The target was the mRNA interferase RelE/StbE from Actinomycetes: MSGWHLEITRDALKTLGKIDKPMRRRLQTAIDNLADNPRPNGVVALTSEPGYLRLRVGDYRVIYRVEDERLVVVVVDLGHRREIYDR

The starting binder was a 123-residue nanobody: QVQLVESGGGLVQAGGSLRLSCAASGRISVYPVMAWFRQAPGKEREFVAAVNSGGSTYYADSVKGRFTISRDNAKNTVFLQMNSLKPEDTAVYYCAADYVADLGTAADDYGYWGQGTQVTVSS

Backbone model:
């Protein structure tokens, strides 16, 4: 089994803490699953920021990058879809 | 997958000591908060102690002064040193963790849980 490592920025963790518990738990599960599969079905590449990916979780979006050589998934941002346009 | 694995439980005489450990095998480098809860037979799971990644701690009144929570961020491991044990401390002890760094005292403040380790304090 490949062992991908998660890194989550301080800003992303702060945003996660402001989200209501039910949605927060869904987001946590989705983020944890990136360590098992960094490129799940339905992710899209950001056109405005090459190398970044966007994962949909309900009305929320998780912005991350995959550092293949280090086997690391770096979650850099998350938020409601209305706050995460074209990024 | 995220796994928390407790160890160090056992049988001890009243007045004795035990040290519990919990290793987090999740992929995150450092959990912002880790905690211990316990559940005695016929009772609800209750908060014991919490520590965040910055080293701030909080204790339930029933264990304050007797138990010490600590952590090793490099190993993503939390410890509970339990001194002056009483029969009332007999319980299954659970390790918990979360991404939110608040030192929460409610079980639903924590998203990740271990399977528990039994501590039995004989009189």
């Amino acid at each position: 089994m490949s062992g991908w490592h998660l890194e989550i920025t301080r800003d992303a963790l702060k945003t996660l803490g402001k989200i209501d518990k039910p949605m927060r738990r869904r987001l946590q599960t989705a983020i944890d699953n990136l360590a098992d599969n960094p490129r799940p079905n339905g992710v899209v590449a950001l056109t405005s920021e090459p190398g970044y990916l966007r994962l949909r979780v309900g009305d929320y979006r998780v912005i991350y990058r995959v550092e293949d050589e280090r086997l690391v998934v770096v979650v850099v941002d998350l938020g409601h879809r209305r706050e995460i346009y074209d990024r | 997958q995220v796994q928390l694995v407790e160890s160090g439980g056992g049988l001890v005489q009243a007045g004795g000591s035990l040290r519990l450990s919990c290793a987090a095998s999740g992929r995150i480098s450092v959990y912002p908060v880790m905690a211990w809860f316990r559940q005695a037979p016929g009772k609800e799971r209750e908060f014991v102690a919490a520590v965040n990644s910055g080293g701030s701690t909080y204790y339930a009144d029933s264990v304050k002064g007797r138990f010490t929570i600590s952590r090793d961020n490099a190993k993503n491991t939390v410890f509970l040193q339990m001194n002056s044990l009483k029969p009332e401390d007999t319980a299954v002890y659970y390790c918990a963790a979360d991404y939110v760094a608040d030192l929460g005292t409610a079980a639903d403040d924590y998203g990740y849980w271990g399977q528990g380790t039994q501590v039995t304090v004989s009189s």

Numbering runs sequentially along each chain, not by an antibody scheme. The site combined a helical face of the target, including Leu13, Leu16, Lys21, Arg24, Arg25, Gln28 and Asp32, with a strand carrying His5, Leu6 and Ile8. The nanobody's CDR3 lay against the helices and its CDR1 beside the strand.

All structures and effects here came from computation, not experiment. Each variant was built on the best design so far, called the reference. Mutated residues are always the binder's, and the partners they touch are the target's.

## Variant 1

The mutations were Asp108 to Gly, Tyr110 to Phe and Tyr112 to Gln. Asp108 had a salt bridge to target Lys21 and a backbone hydrogen bond to Arg25, which Tyr110 grazed. Tyr112 packed against and hydrogen-bonded to Gln28 and Asp32. The predicted verdict was strongly destabilizing for binding. No reliable pose emerged, perhaps because a charge pair and an aromatic contact were removed together.

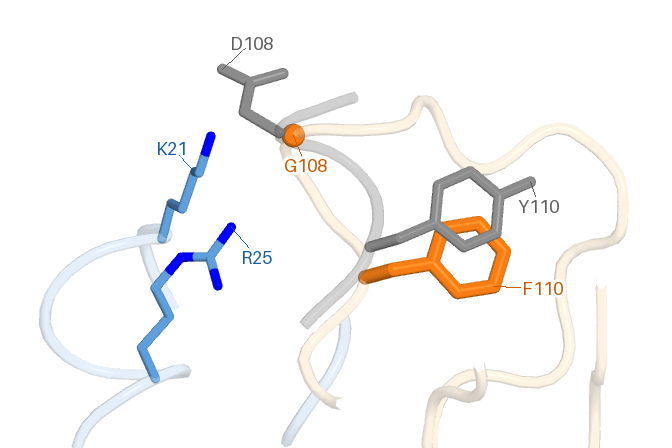
Asp108 to Gly and Tyr110 to Phe near Lys21 and Arg25, with old side chains gray, new ones orange and target residues blue. Only one of the repeated predictions is pictured each time, with dashes for its possible hydrogen bonds; the text counts only contacts that most of the models share.

## Variant 2

Tyr99 became Trp and Asp109 became Glu. Tyr99 lay against target Ile8, Leu13, Leu16 and Gln28 and hydrogen-bonded to Asp32, while Asp109 paired with Lys21. The computed outcome was a large loss. The model could not place the binder confidently. Since Glu keeps the charge, the bulkier, hydroxyl-free Trp seemed the likelier problem.

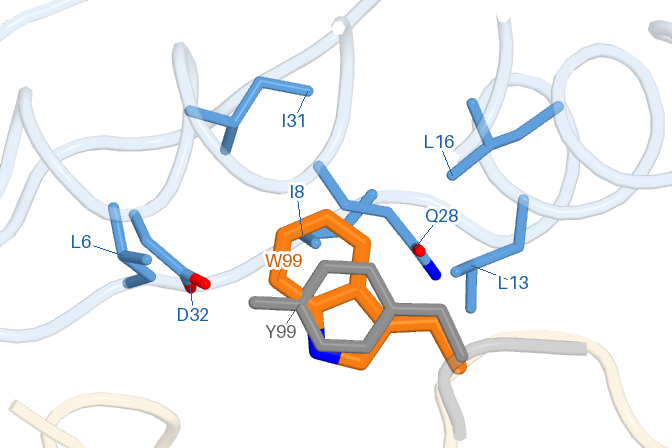
Tyr99 to Trp among target Ile8, Leu13, Leu16, Gln28 and Asp32.

## Variant 3

Asp98, which bridged to target Arg25 and hydrogen-bonded to Gln28, became Ser. Tyr112, resting on Gln28 and Asp32, became Leu. This variant was expected to bind less tightly than the reference. Its pose was uncertain, but Ser cannot form a salt bridge and Leu has no hydrogen-bonding side chain.

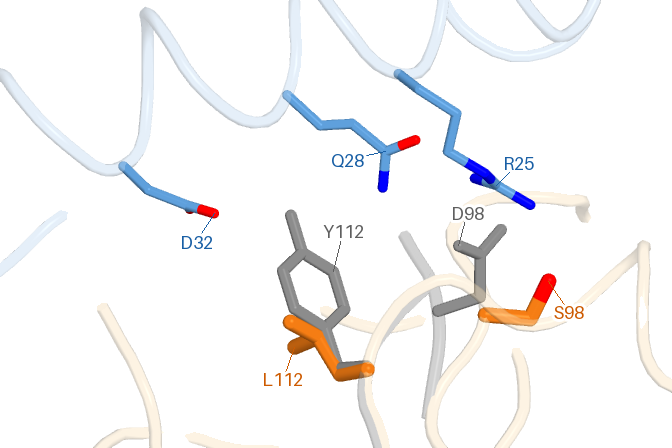
Tyr112 to Leu and Asp98 to Ser, overlaid near target Arg25, Gln28 and Asp32.

## Variant 4

This combined Arg27 to Tyr, Ser29 to Thr and Asp108 to Trp. Arg27 packed on target Trp4, Leu6 and Ala35, with backbone hydrogen bonds to His5 and Leu6. Ser29 brushed that strand, and Asp108 held Lys21. The changes were predicted to destabilize binding. No dependable pose resulted, and losing the acid beside Lys21 may have contributed.

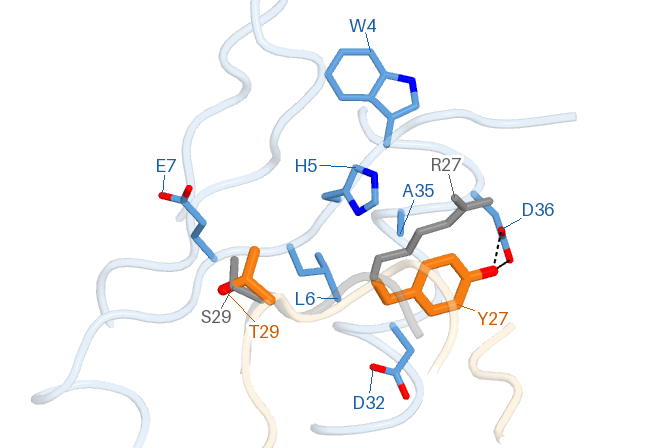
Arg27 to Tyr and Ser29 to Thr beside target Trp4, His5, Leu6 and Ala35.

## Variant 5

Arg27 went to Leu, Asp98 to Glu and Tyr112 to Phe, altering contacts with the target's strand, Arg25 and Asp32 respectively. The modelled result was a heavy loss, with no trustworthy pose. Glu and Phe look conservative, but one pushes the carboxylate outward and the other deletes a hydroxyl, so both could have upset polar contacts.

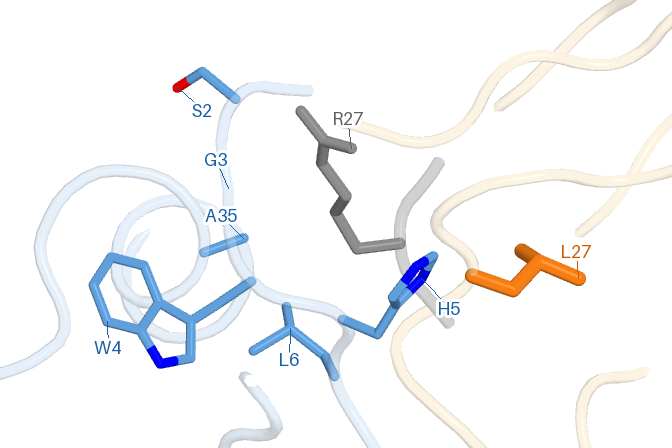
Arg27 to Leu near target Trp4, His5, Leu6 and Ala35.

## Variant 6

Ser29, at the edge of the target's strand, became Gly, and Tyr112, on Gln28 and Asp32, became His. Binding was expected to be weaker than the reference's. The placement was unresolved. His may have been too short to replace Tyr, and Gly may have loosened CDR1.

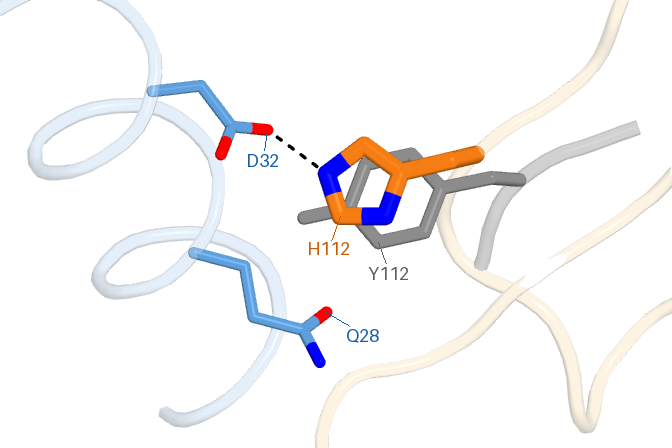
Tyr112 to His beside target Gln28 and Asp32.

## Variant 7

The mutations were Ser29 to Asn, Tyr99 to Leu and Tyr110 to Asn. Only Tyr99 had substantial contacts, spanning the target's hydrophobic patch (Ile8, Leu13 and Leu16) and Asp32. The prediction was severely destabilizing for binding. No firm pose was found, plausibly because Leu offers hydrophobicity without Tyr's reach or hydroxyl.

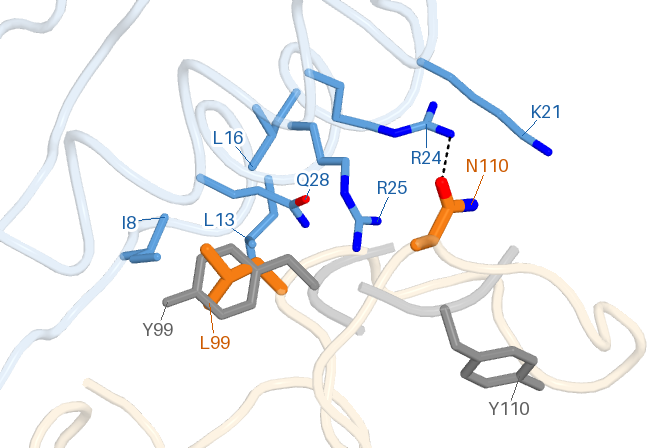
Tyr99 to Leu and Tyr110 to Asn near target Ile8, Leu13, Leu16 and Arg25.

## Variant 8

Val30, which had no steady contact, became Ile, and Pro32, which packed on target Leu13, became Gln. The computed outcome was a gain, making this the new reference. Ile30 stayed off the target and Gln32 still touched Leu13, while binder Val100 picked up Leu13 and Leu16. The pair may have helped indirectly by letting the loops settle against the hydrophobic patch.

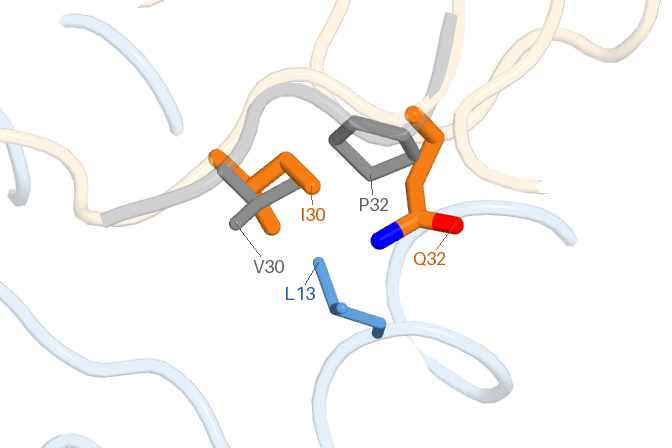
Pro32 to Gln and Val30 to Ile with target Leu13.

## Variant 9

Asp108 went to Asn, Tyr110 to Phe and Tyr112 to Leu. The old residues had respectively paired with target Lys21, skimmed Arg25 and hydrogen-bonded to Asp32. This variant was expected to bind far less tightly. Its pose was unreliable. Asn keeps Asp's shape without its charge, which may have mattered, although Tyr112 was lost too.

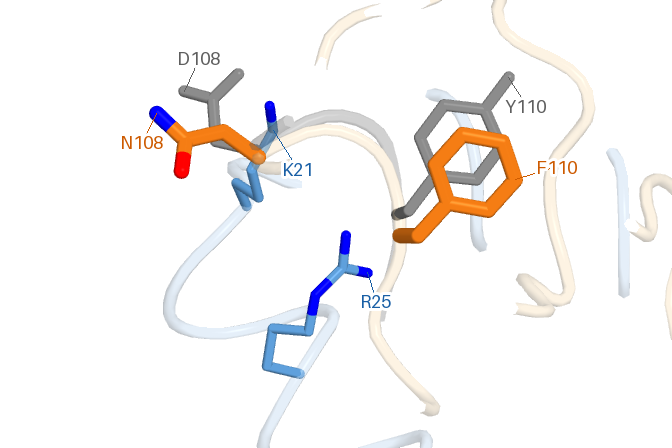
Asp108 to Asn and Tyr110 to Phe near target Lys21 and Arg25.

## Variant 10

The changes were Ile28 to Thr, Ser29 to Ala and Asn52 to Leu. Ile28 packed on target Leu6 and Ile8, Ser29 now hydrogen-bonded to His5 and Leu6, and Asn52 had no stable partner. They were predicted to stabilize binding strongly, and this became the reference.

Ala29 packed on Leu6, Glu7 and Ile8, while Thr28 made only glancing contact and Leu52 no lasting one. Binder Arg27 lost its backbone bonds to the strand, and binder Asp102 gained a salt bridge to Arg24. CDR1 seemingly reseated with a small nonpolar residue against the strand, though no single mutation can take the credit.

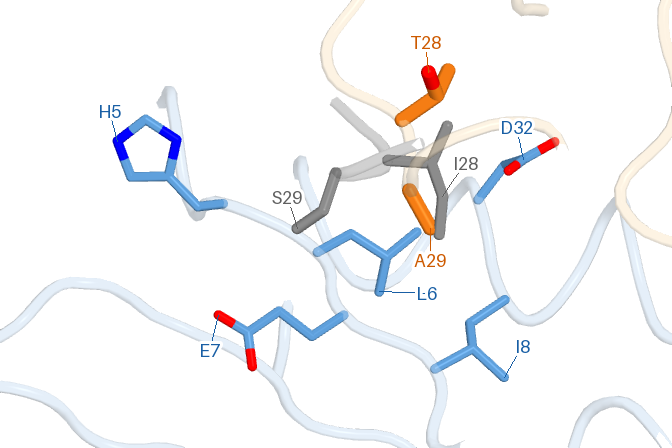
Ser29 to Ala and Ile28 to Thr along target His5, Leu6, Glu7 and Ile8.

## Variant 11

Tyr99, on target Ile8, Gln28 and Asp32, became Thr, and Asp109, paired with Lys21, became Tyr. The modelled outcome was a large loss. There was no credible pose. Thr probably left much of Tyr's space empty, and another acid facing Lys21 was gone.

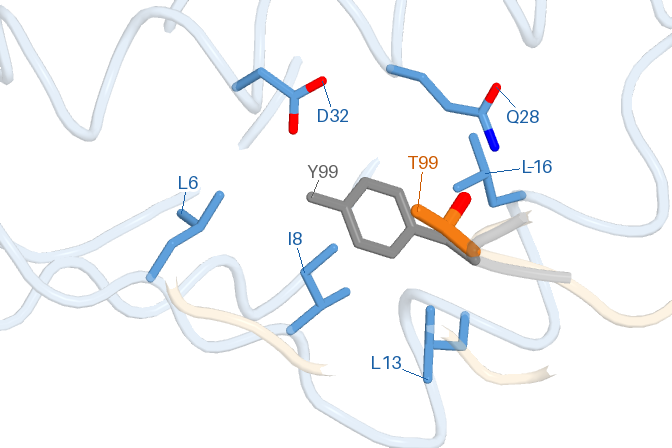
Tyr99 to Thr, overlaid among target Ile8, Leu13, Leu16, Gln28 and Asp32.

## Variant 12

This combined Tyr99 to Met, Asp102 to Asn and Tyr112 to Phe. Both tyrosines hydrogen-bonded to target Asp32, and Asp102 bridged to Arg24. Binding was expected to be much weaker.

Met99 packed broadly, reaching Leu16 and Ile31, and Phe112 stayed on Gln28 and Asp32. Neither hydrogen-bonded to Asp32, which paired with binder Arg27 instead. Asn102 lost Arg24, and binder Ala29 lost Leu6 and Glu7. Packing apparently could not replace the tyrosine hydroxyls, though the other losses may have contributed.

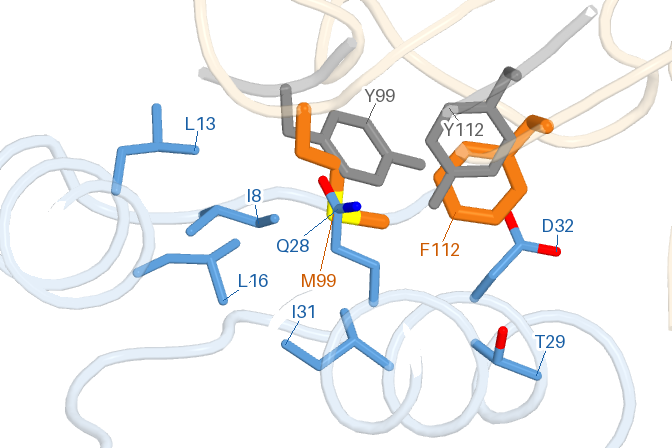
Tyr99 to Met and Tyr112 to Phe near target Ile8, Gln28, Ile31 and Asp32.

## Variant 13

Asp98 went to Gln, Tyr110 to Asp and Tyr112 to Thr. The first two had respectively paired with and grazed target Arg25, and Tyr112 had covered Gln28 and Asp32. The computed verdict was strongly destabilizing. The pose was undetermined, but an acid at 110 apparently could not make up for the other two changes.

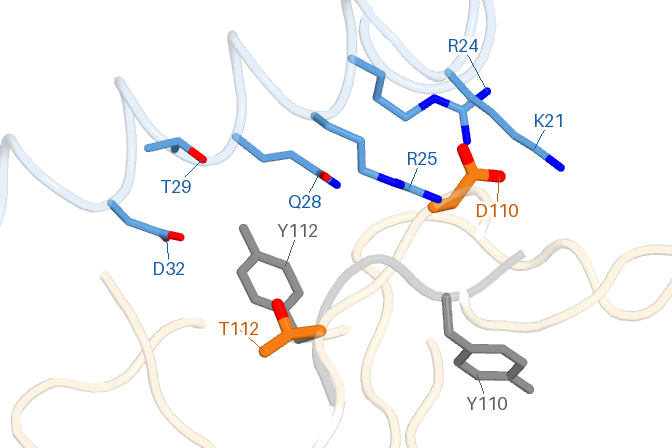
Tyr110 to Asp and Tyr112 to Thr, overlaid near target Arg25, Gln28 and Asp32.

## Variant 14

Arg27, now against target Gly3 and Trp4, became Ser. Tyr99, on Ile8, Gln28 and Asp32, became Leu, and Asp108, paired with Lys21, became Trp. The predicted outcome was a major loss. No convincing pose remained, probably because separate parts of the interface were disturbed at once.

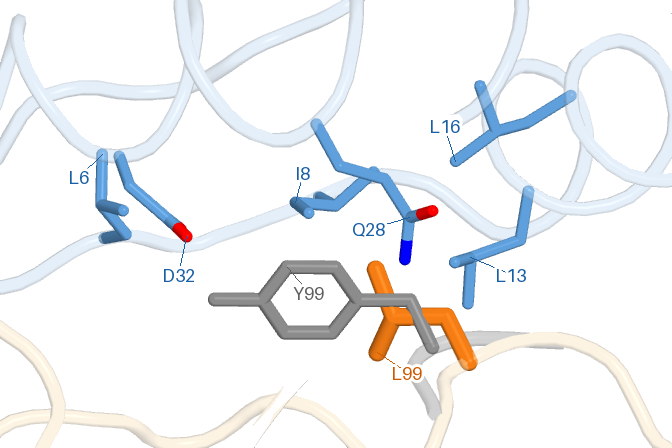
Tyr99 to Leu among target Ile8, Leu13, Leu16, Gln28 and Asp32.

## Variant 15

The mutations were Arg27 to Gln, Ala29 to Trp and Val100 to Thr. The old residues touched target Gly3 and Trp4, Leu6 through Ile8, and Leu16 and Gly17 respectively. This variant was expected to bind much less tightly. It could not be placed reliably. Trp may have crowded the strand, while Thr brought a hydroxyl to a nonpolar contact.

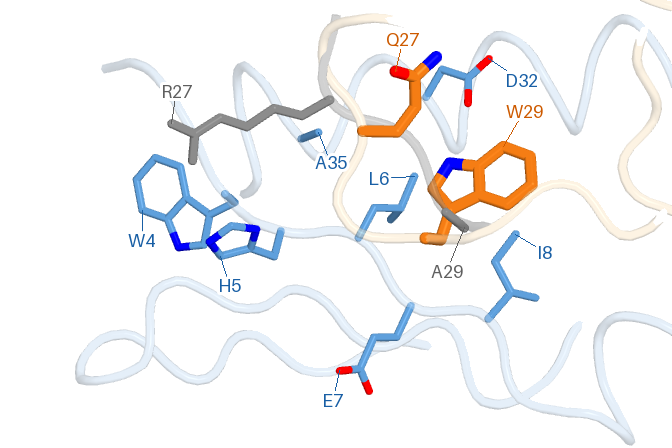
Arg27 to Gln and Ala29 to Trp, overlaid beside target Trp4, Leu6, Glu7 and Ile8.

## Variant 16

Asp98 became Glu, Tyr110 became Asn and Gly111 became Glu. Asp98 had a salt bridge to target Arg25, which the others only skirted. The changes were modelled as severely destabilizing, and the pose was unclear. Extra negative charge near an arginine sounds attractive, but replacing Gly may have distorted CDR3, and Glu98 may have overreached.

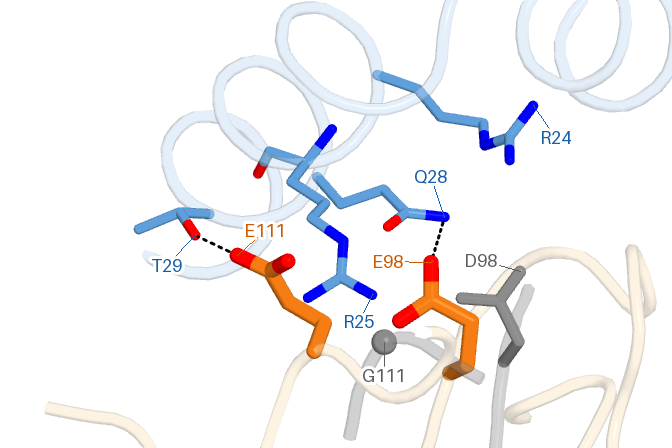
Asp98 to Glu and Gly111 to Glu near target Arg24, Arg25 and Gln28.

## Variant 17

Asp108, paired with target Lys21, became Arg, and Tyr112, on Gln28 and Asp32, became Lys. The computed outcome was a loss. Lys112 formed a salt bridge with Asp32, but Arg108 only brushed Lys21 and Arg25, and binder Asp102 picked up Lys21. The new charge pairs apparently did not repay the lost ring and the reversed charge at 108.

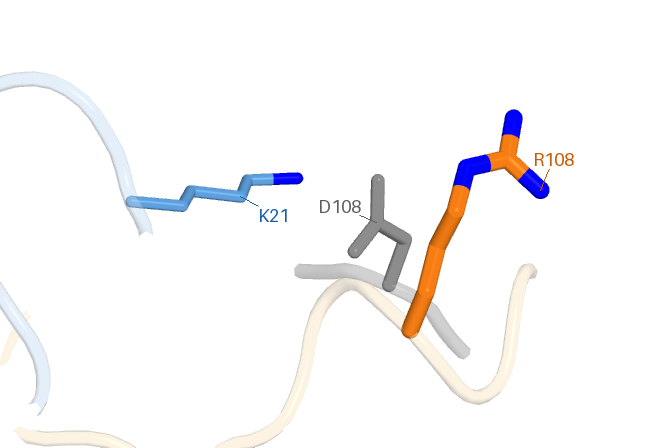
Asp108 to Arg beside target Lys21.

## Variant 18

Arg27 went to Ile, Tyr110 to Met and Tyr112 to Ser. They had touched target Gly3 and Trp4, the edge of Arg25, and Gln28 and Asp32 respectively. Binding was expected to be far weaker.

Ile27 packed on Leu6, Met110 stayed peripheral and Ser112 hardly reached Asp32. Despite new backbone bonds to the strand, binder Ala29 lost Leu6 and Glu7, and binder Gln32 lost Leu13. The shifted CDR1 and the missing ring at 112 could both have been costly.

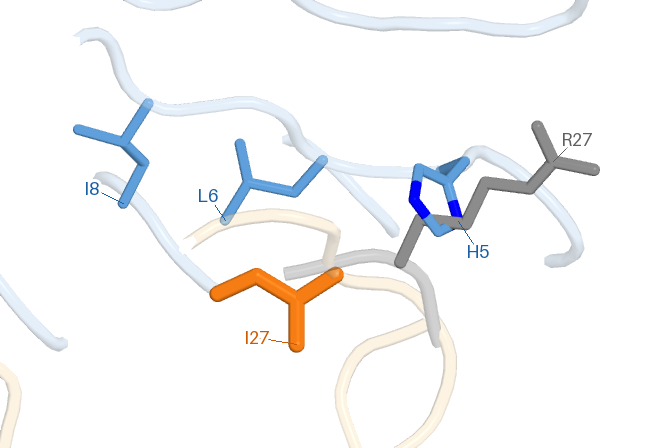
Arg27 to Ile near target His5, Leu6 and Ile8, with the old binder overlaid on the new pose.

## Variant 19

Tyr31 became Phe, Ser53 became Val and Asp102 became Arg. Only Asp102 had a steady contact, its salt bridge to target Arg24. The changes were predicted to stabilize binding, and this became the reference.

Phe31 and Val53 stayed off the target, and Arg102 put a like charge near Arg24, so their own contacts did not explain the gain. Binder Tyr99 regained Leu13 and Leu16, while Val100 traded Leu16 for Arg24. Better seating of CDR3 may have outweighed the repulsion.

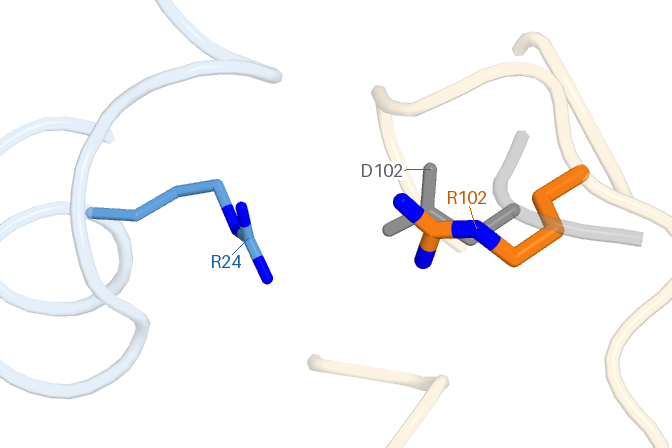
Asp102 to Arg beside target Arg24.

## The final design and what the target wants

Variant 19 was the overall best, carrying the mutations of variants 8, 10 and 19. It had a confidently modelled interface and was predicted to bind far better than the start: QVQLVESGGGLVQAGGSLRLSCAASGRTAIFQVMAWFRQAPGKEREFVAAVLVGGSTYYADSVKGRFTISRDNAKNTVFLQMNSLKPEDTAVYYCAADYVARLGTAADDYGYWGQGTQVTVSS

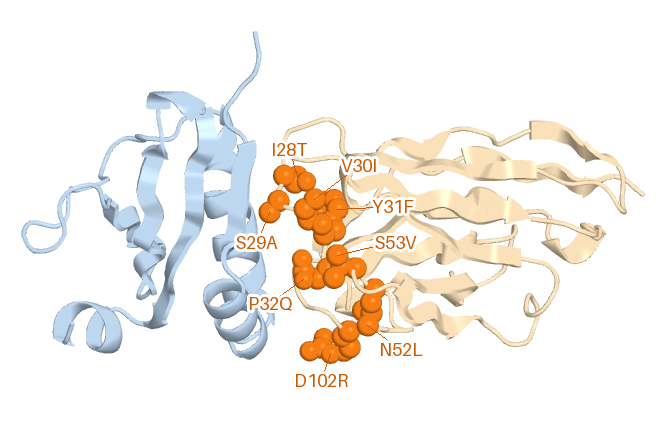
The final complex, with the target pale blue, the binder pale orange and side chains that differ from the start as orange spheres.

The predictions favored keeping the CDR3 core. Binder Tyr99 spanned the target's hydrophobic patch while hydrogen-bonding to Asp32, and Tyr112 covered Gln28 and also bonded to Asp32, so both positions seemed to need a ring with a hydroxyl. Short acids suited the basic helix, with Asp98 facing Arg25 and Asp108 facing Lys21. Every variant that altered any of these positions fared worse, though always with other mutations present.

Around that core, the models favored small nonpolar side chains, with binder Ala29 against Leu6 and Ile8 and Val100 against Gly17 and Arg24. Arg27 stayed on Gly3 and Trp4, and Gln32 on Leu13. The salt bridge from position 102 was dispensable, though Arg there was never shown to help by itself.

The predicted gains came from combinations that changed CDR1 and other peripheral positions while leaving the core intact. The things to avoid appeared to be replacing either key tyrosine, neutralizing or reversing the key aspartates, lengthening Asp98, and putting bulk at position 29.